Reading substitutions in a minibinder against a HAD family hydrolase

The target is a HAD family hydrolase from a Marinimicrobia bacterium.

Target sequence: MKYSGLMLDFGGVILKTPFEMHRLVEKKLNFKENTLNWYGPFDPKSDLLWLKMQANKISEQDYWREKSRLIGNLIGKRWTLRDYMTCCYHGFQESDIIRKEAREAIIKVKESGLSVGILTNEIEYFHGKEWMDALDILKNVEYLVDGSRTKVLKPNYRAYQFAIESSGLNANEIIFIDDQIRNVNGAKKSRLHAIYFDVTEPVQAFKIALDLLGVC

Starting binder, the first parent: SREELLQELAYLYYEAQKEEAKSEGDDSDDIEKELAVLLEVIDEFEDVEIESEEEGEKLVDEIIEKIEEKLK

Predicted starting complex, target first:
């Protein structure tokens, strides 16, 4: 089987997770180190809400809304999900917020003449259009399917169909990477070659994908 | 406590989901069965009240027995 395309989730795969941004956010807000103490996949036993989200008891948006409420309370404000994401990712250098392994993989695949695209549920909803338009790494992708615009979210089968159609490829030619278990499972059902991205070991998934694509 | 028990069950479910996401073929089918059992157990015990440490220990044993029986 020969692969000719890489299809990436954005949050957690290309963009560092909010958990990974905690140290920078603490400095930005003048918090004591370790004030932001929810760790999600980095310490799942200690984050019941993360576990509930992974069990589909709450949505991903519900998870981040609650965390937004917690950090807003620390500064005496009522924060929305957008406020939290803005705090995590606006005003930093792109190299501080974009995972270097993802950047390197995207560039290598593109320079090899193979397809690179994004299938995300929430980039414009979480971050806004202006931030999105200013992000240089996105100039390297051939297509971006955003659930906040299509109104169809992973793991819904139609989300994958939109992205596959946008790629111009067959599903079996595409390697898909996502850090959410349910989205990986949904991609497998859509016949994509899906790789689970473990945010605690960010090199592994990209190494596997580049090998399968025949890209050094 | 009840909260601690639910957190442990949710953690086990999470770890099983990760194994399913990494697996292929026959291993995936076995993990899906384990996931269904774990979720069913979590739903059954979600609202159970624990008033003593002894009740908590008995509940843990009961949960283990139910998981083992359902996985047969």
């Amino acid at each position: 089987m020969k692969y000719s395309g890489l299809m990436l989730d954005f949050g957690g795969v290309i963009l560092k997770t909010p958990f990974e941004m905690h140290r920078l956010v603490e400095k930005k807000l003048n918090f004591k180190e370790n004030t932001l103490n929810w760790y999600g996949p980095f310490d799942p036993k200690s984050d019941l809400l993360w576990l509930k989200m992974q069990a589909n008891k709450i949505s991903e948006q519900d998870y981040w809304r609650e965390k937004s409420r917690l950090i807003g309370n620390l500064i005496g404000k009522r924060w929305t999900l957008r406020d939290y994401m803005t705090c995590c990712y606006h005003g930093f250098q792109e190299s501080d917020i974009i995972r270097k392994e993802a950047r390197e993989a995207i560039i290598k695949v593109k320079e090899s003449g193979l397809s690179v695209g994004i299938l995300t549920n929430e980039i414009e909803y979480f971050h806004g259009k202006e931030w999105m338009d200013a992000l240089d790494i996105l100039k390297n992708v051939e297509y971006l399917v955003d659930g906040s615009r299509t109104k169809v979210l992973k793991p819904n089968y139609r989300a994958y169909q939109f992205a596959i159609e946008s790629s111009g490829l067959n599903a079996n030619e595409i390697i898909f990477i996502d850090d959410q278990i349910r989205n990986v499972n949904g991609a497998k059902k859509s016949r994509l070659h899906a790789i689970y991205f473990d945010v605690t070991e960010p090199v592994q998934a990209f190494k596997i994908a580049l090998d399968l694509l025949g890209v050094c | 406590s009840r909260e601690e028990l639910l957190q442990e069950l949710a953690y086990l479910y999470y770890e099983a989901q990760k194994e399913e996401a990494k697996s292929e073929g026959d291993d995936s089918d076995d993990i899906e069965k384990e996931l269904a059992v774990l979720l069913e157990v979590i739903d059954e015990f979600e609202d159970v009240e624990i008033e003593s440490e002894e009740e908590g220990e008995k509940l843990v044993d009961e949960i283990i027995e139910k998981i083992e029986e359902k996985l047969k």

Every structure and binding effect described here is computed, and none is measured.

What do Y13K, Y14E and E46K do to the binder's affinity?

Prediction: they lower it sharply. In the parent, Y14 nestles among target P44, W50, L51, Q54 and I181, Y13 rests on target A55, and E46 grazes target K57. The mutant cannot be placed reliably and is dropped. Charge probably suits Y14's largely nonpolar site poorly, though the substitutions share the blame.

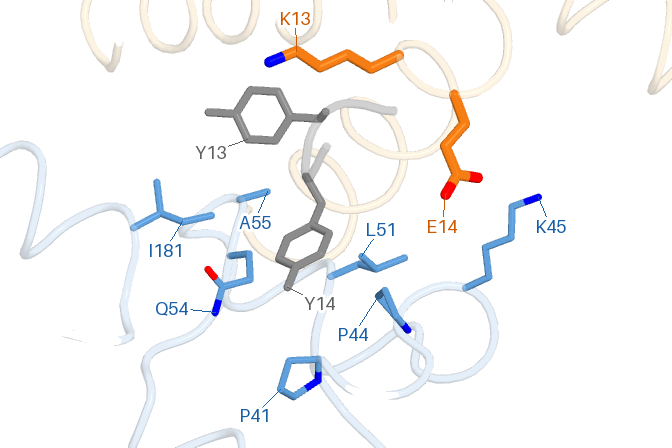
Y14E and Y13K overlaid on the parent's pose near target P44, L51 and A55, with old side chains gray, new ones orange and target residues blue. Throughout, dashed lines are the polar contacts of just the one model drawn; some don't hold up in repeat predictions, and the text doesn't count them.

Should Y14K, Q17R and L39F be prioritized?

Prediction: no, binding falls steeply. Again a charge replaces Y14, and again no trustworthy pose emerges. The parent's Q17, which hydrogen-bonds to the backbone of target Q54, also goes, as does the peripheral L39, so Y14 is only a suspect. The parent stays.

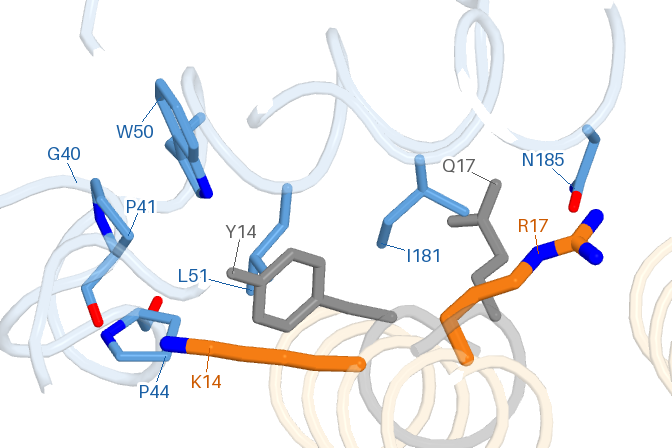
Y14K and Q17R overlaid on the parent's pose near target W50, L51 and I181.

Suppose we swap in A21P, S23A and E46D. Is that an upgrade?

Prediction: no, a major downgrade. The parent's A21 touches target I181 and Y196, and both A21 and S23 make backbone hydrogen bonds to target K188. Proline may distort the end of this first helix, but the mutant's pose is too uncertain to tell. It is discarded.

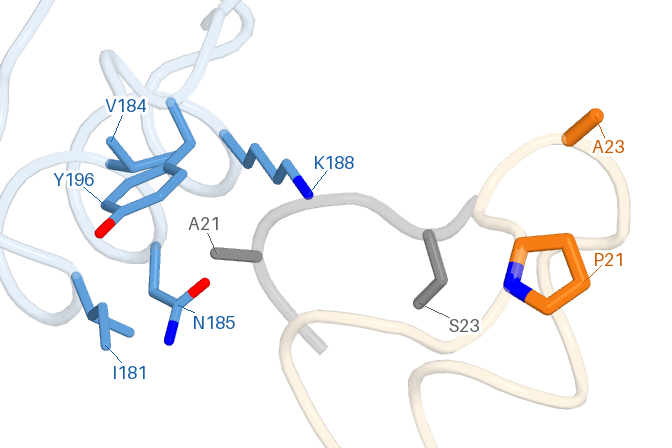
A21P and S23A overlaid on the parent's pose near target I181, K188 and Y196.

What happens to binding with R2K, E20L and A21V?

Prediction: it improves. V21 keeps alanine's contacts and adds target V184, plausibly filling a hydrophobic patch better, though it is not tested alone. E20L gives up a hydrogen bond to target N185, binder Y14 loses touch with target I181, and position 2 stays off the interface. This mutant becomes the parent.

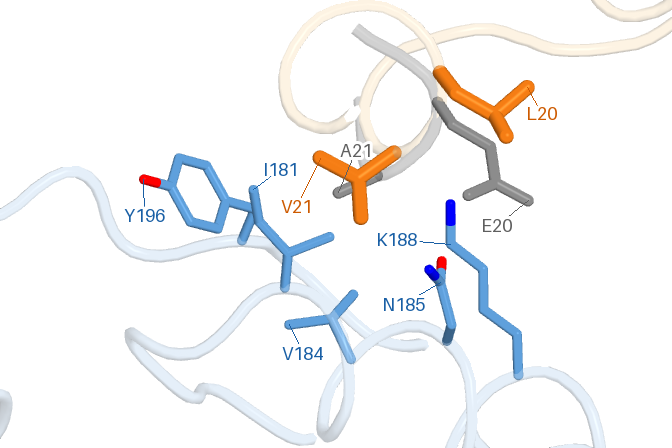
A21V and E20L beside target I181, V184, N185 and Y196.

Do Y11F, Y13G and L39F make the binder bind better?

Prediction: no, it binds worse. F11 still lies against target P44 and K45. G13 loses tyrosine's contact with target A55, which F39 now reaches. Glycine may also loosen the helix. The parent is retained.

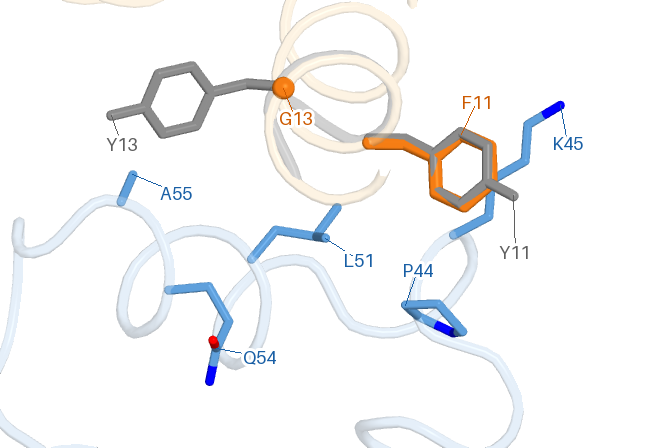
Y11F and Y13G near target P44, K45 and A55.

How do E8F, L9I and E68K affect the bound state?

Prediction: it is essentially unaltered. E8F removes a salt bridge to target K45, while positions 9 and 68 make no lasting contact before or after. The bridge seems to be worth little, and the parent stands.

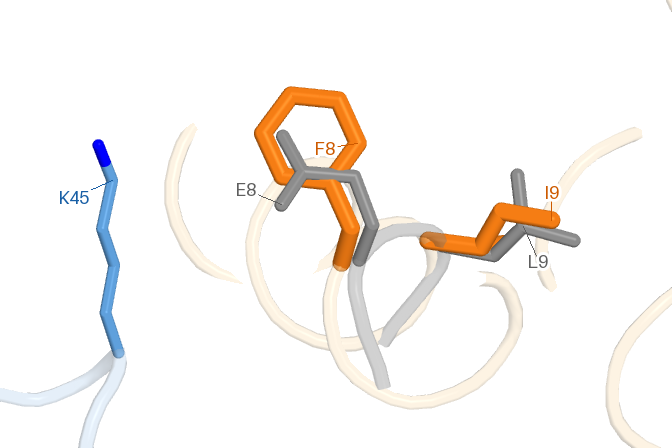
E8F and L9I near target K45.

What does E8D alone do to affinity?

Prediction: nothing meaningful. The shorter aspartate only brushes target K45, so the bridge again looks dispensable, perhaps because water competes for both charges. E8 stays.

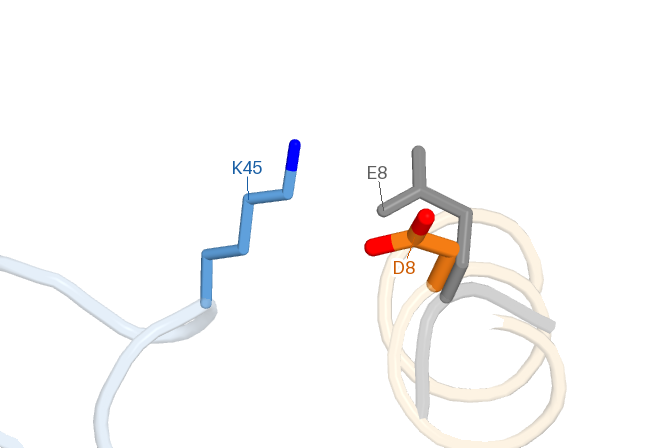
E8D beside target K45.

Is a mutant with Y11N, Q17S, I42K and E46D worth prioritizing?

Prediction: no, binding drops heavily. N11 loses target P44, and S17 loses the hydrogen bond to target Q54. D46 lacks the parent's salt bridge to target K57, and K42 puts a positive charge near that lysine. Binder Y14 gains a hydrogen bond to target W50 and regains I181, apparently too little compensation. Nothing is kept.

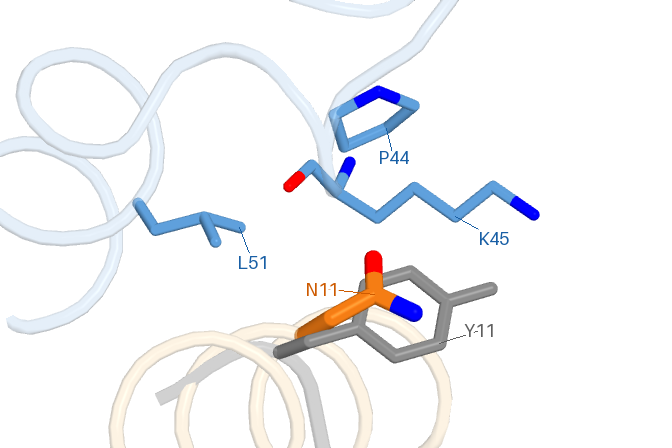
Y11N near target P44, K45 and L51.

Would I42V by itself be an upgrade?

Prediction: no, a downgrade. Both side chains merely skim target K57, so the contacts do not explain the loss. Isoleucine may support the binder's own fold better, and it remains.

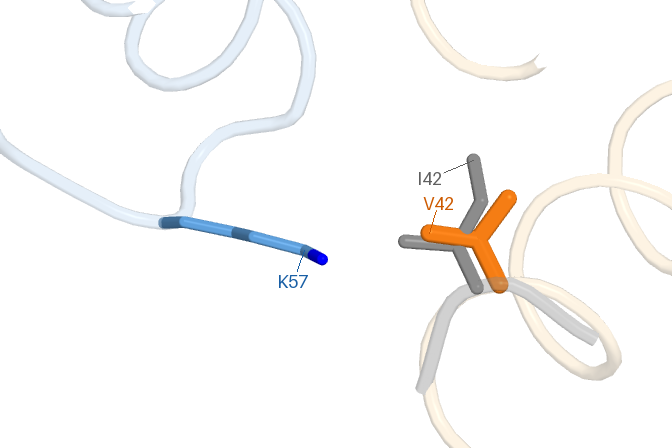
I42V near target K57.

What happens if we go with A10Y?

Prediction: binding improves. Alanine touches only target L51, whereas tyrosine spreads across L48, L51, K52, A55 and K57. A broad ring suits nonpolar side chains and lysine stems, which likely outweighs the loss of binder E46's bridge to target K57. This lone substitution gives the new parent.

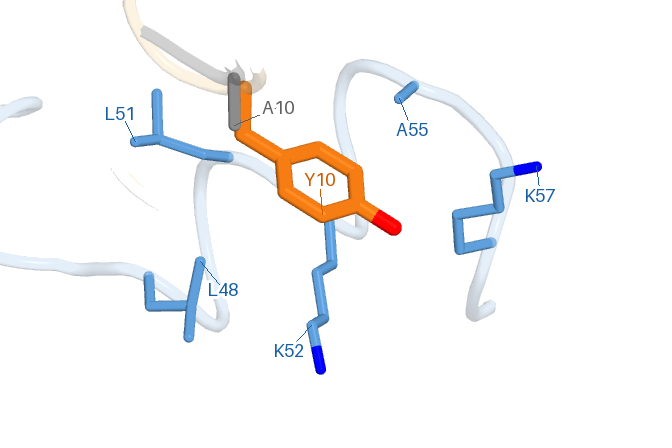
A10Y among target L48, L51, K52, A55 and K57.

Do Y10V, Q17M and L39K strengthen binding?

Prediction: no, they weaken it. V10 reaches only target L51, M17 touches target Q54 without glutamine's hydrogen bond, and K39 sits near the like-charged target K57. Binder Y11 picks up target L51 and binder E46 bridges to K57 again, seemingly without making up the difference. The parent holds.

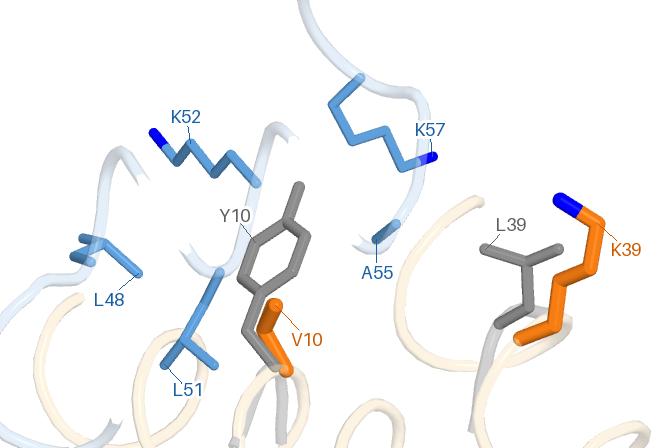
Y10V and L39K near target L48, L51, K52 and K57.

What is the impact of E68K alone on the bound state?

Prediction: little or none. Neither residue at this third-helix position engages the target, and the charge reversal is not adopted.

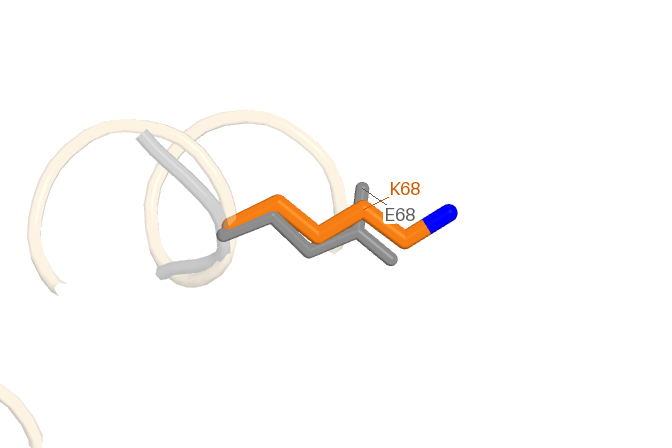
E68K, with no target residue close enough to draw.

What do Y10K, Y11A, I42V and E46D do to affinity?

Prediction: they lower it greatly. K10 meets only target K45 and L51, A11 hardly reaches K45, and D46 lacks the bridge that E46 now makes to target K52. The binder shifts, bringing V42 and D46 against target L48 and breaking binder Q7's hydrogen bond. Losing both rings probably unseats the helix, though I42V is also unfavorable alone. The mutant is set aside.

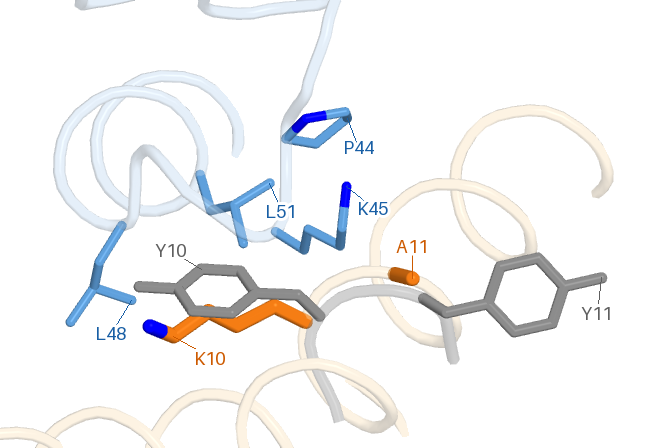
Y10K and Y11A near target P44, K45, L48 and L51, with the parent overlaid on the mutant's pose.

Should we prioritize Q7L, Y14K, V21A and E46Y?

Prediction: no, binding is far weaker. These remove the side chains behind Q7's hydrogen bond to target K45, Y14's broad contact, V21's reach to target V184 and E46's bridge. As with every charged replacement of Y14, no dependable pose is found. The parent continues.

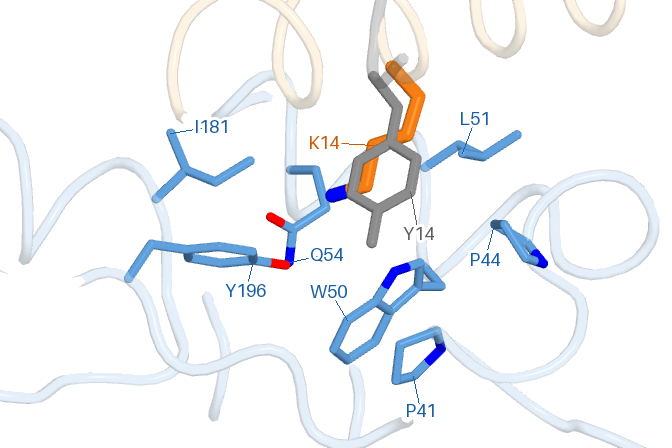
Y14K overlaid on the parent's pose near target P44, L51, Q54 and I181.

Suppose we introduce Q7T, E19R, I50V and V60K. Is that an upgrade?

Prediction: yes, an upgrade. T7 leans on target K45, giving up glutamine's hydrogen bond to that residue's backbone and its contact with target L48. The other positions stay clear of the target, so the contacts offer no obvious reason for the gain. All four substitutions enter the new parent.

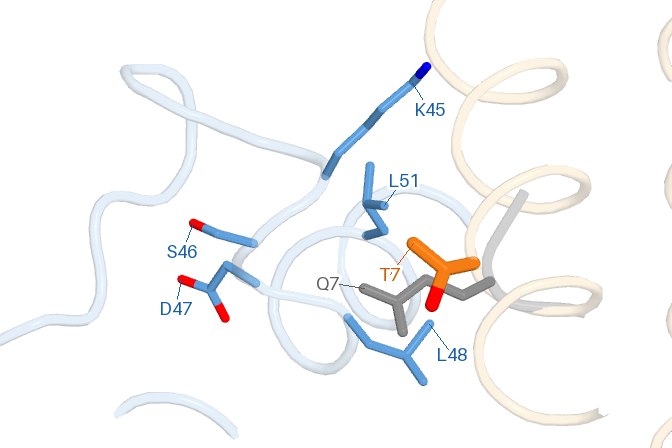
Q7T near target K45, L48 and L51.

What happens to binding with E53D?

Prediction: it is roughly unchanged. Position 53 keeps its charge and stays away from the target. Binder Y14 slips off target I181 at no evident cost, and the parent is kept.

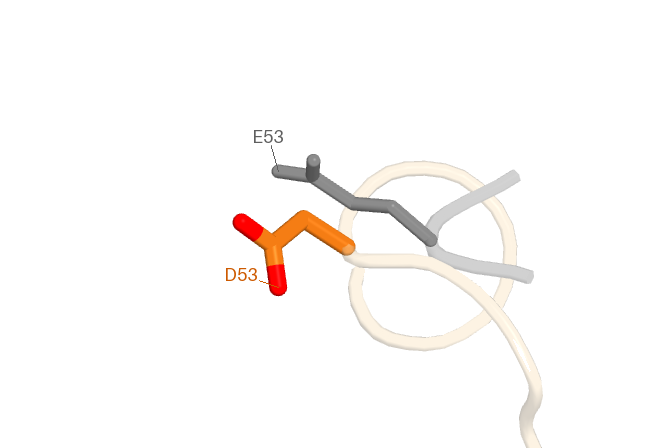
E53D, with no target residue in drawing range.

Do F45Y, S52L and G56L help the binder bind?

Prediction: no, binding stays about the same. None of these positions makes steady contact with the target, before or after, and none of the substitutions is carried forward.

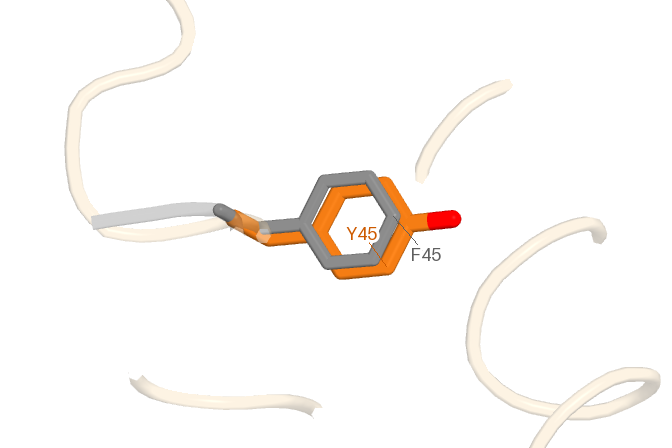
F45Y, with no target residue near enough to show.

The best design overall carries R2K, Q7T, A10Y, E19R, E20L, A21V, I50V and V60K. It has a confidently modelled interface and is predicted to bind far better than the start.

Final sequence: SKEELLTELYYLYYEAQKRLVKSEGDDSDDIEKELAVLLEVIDEFEDVEVESEEEGEKLKDEIIEKIEEKLK

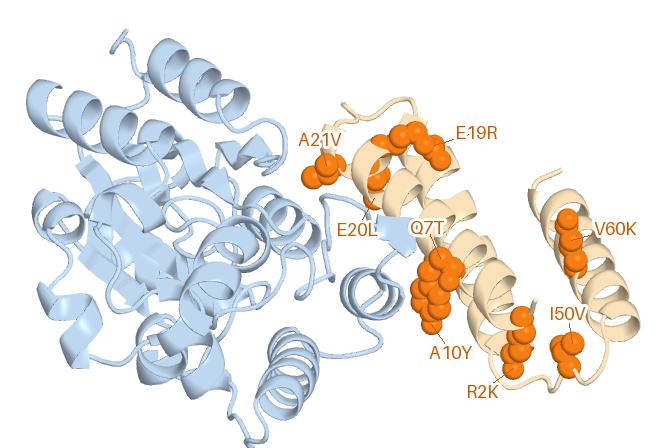
The final complex, with the target pale blue, the binder pale orange and side chains that differ from the start as orange spheres.

The predictions favor a first helix that lays aromatic rings along the target's surface from P44 to K57. The clearest evidence is for tyrosine at binder position 10, covering target L48, L51, K52, A55 and K57. Y14 appears central too, with Y11 and Y13 alongside, although these are only ever changed with other residues. Further along, the favored design uses Q17 to hydrogen-bond to the backbone of target Q54, and a compact hydrophobe, V21, against target I181, V184 and Y196.

On the second helix, the predictions favor keeping I42. The acidic D43 and E46 pair with target K57 and K52, though their individual worth is untested, while E8's bridge to target K45 seems optional. The features to avoid, judging from mutants with several substitutions, are charges at binder positions 10 and 14, small residues in place of the interface tyrosines, proline at 21, and lysines at 39 or 42 facing target K57.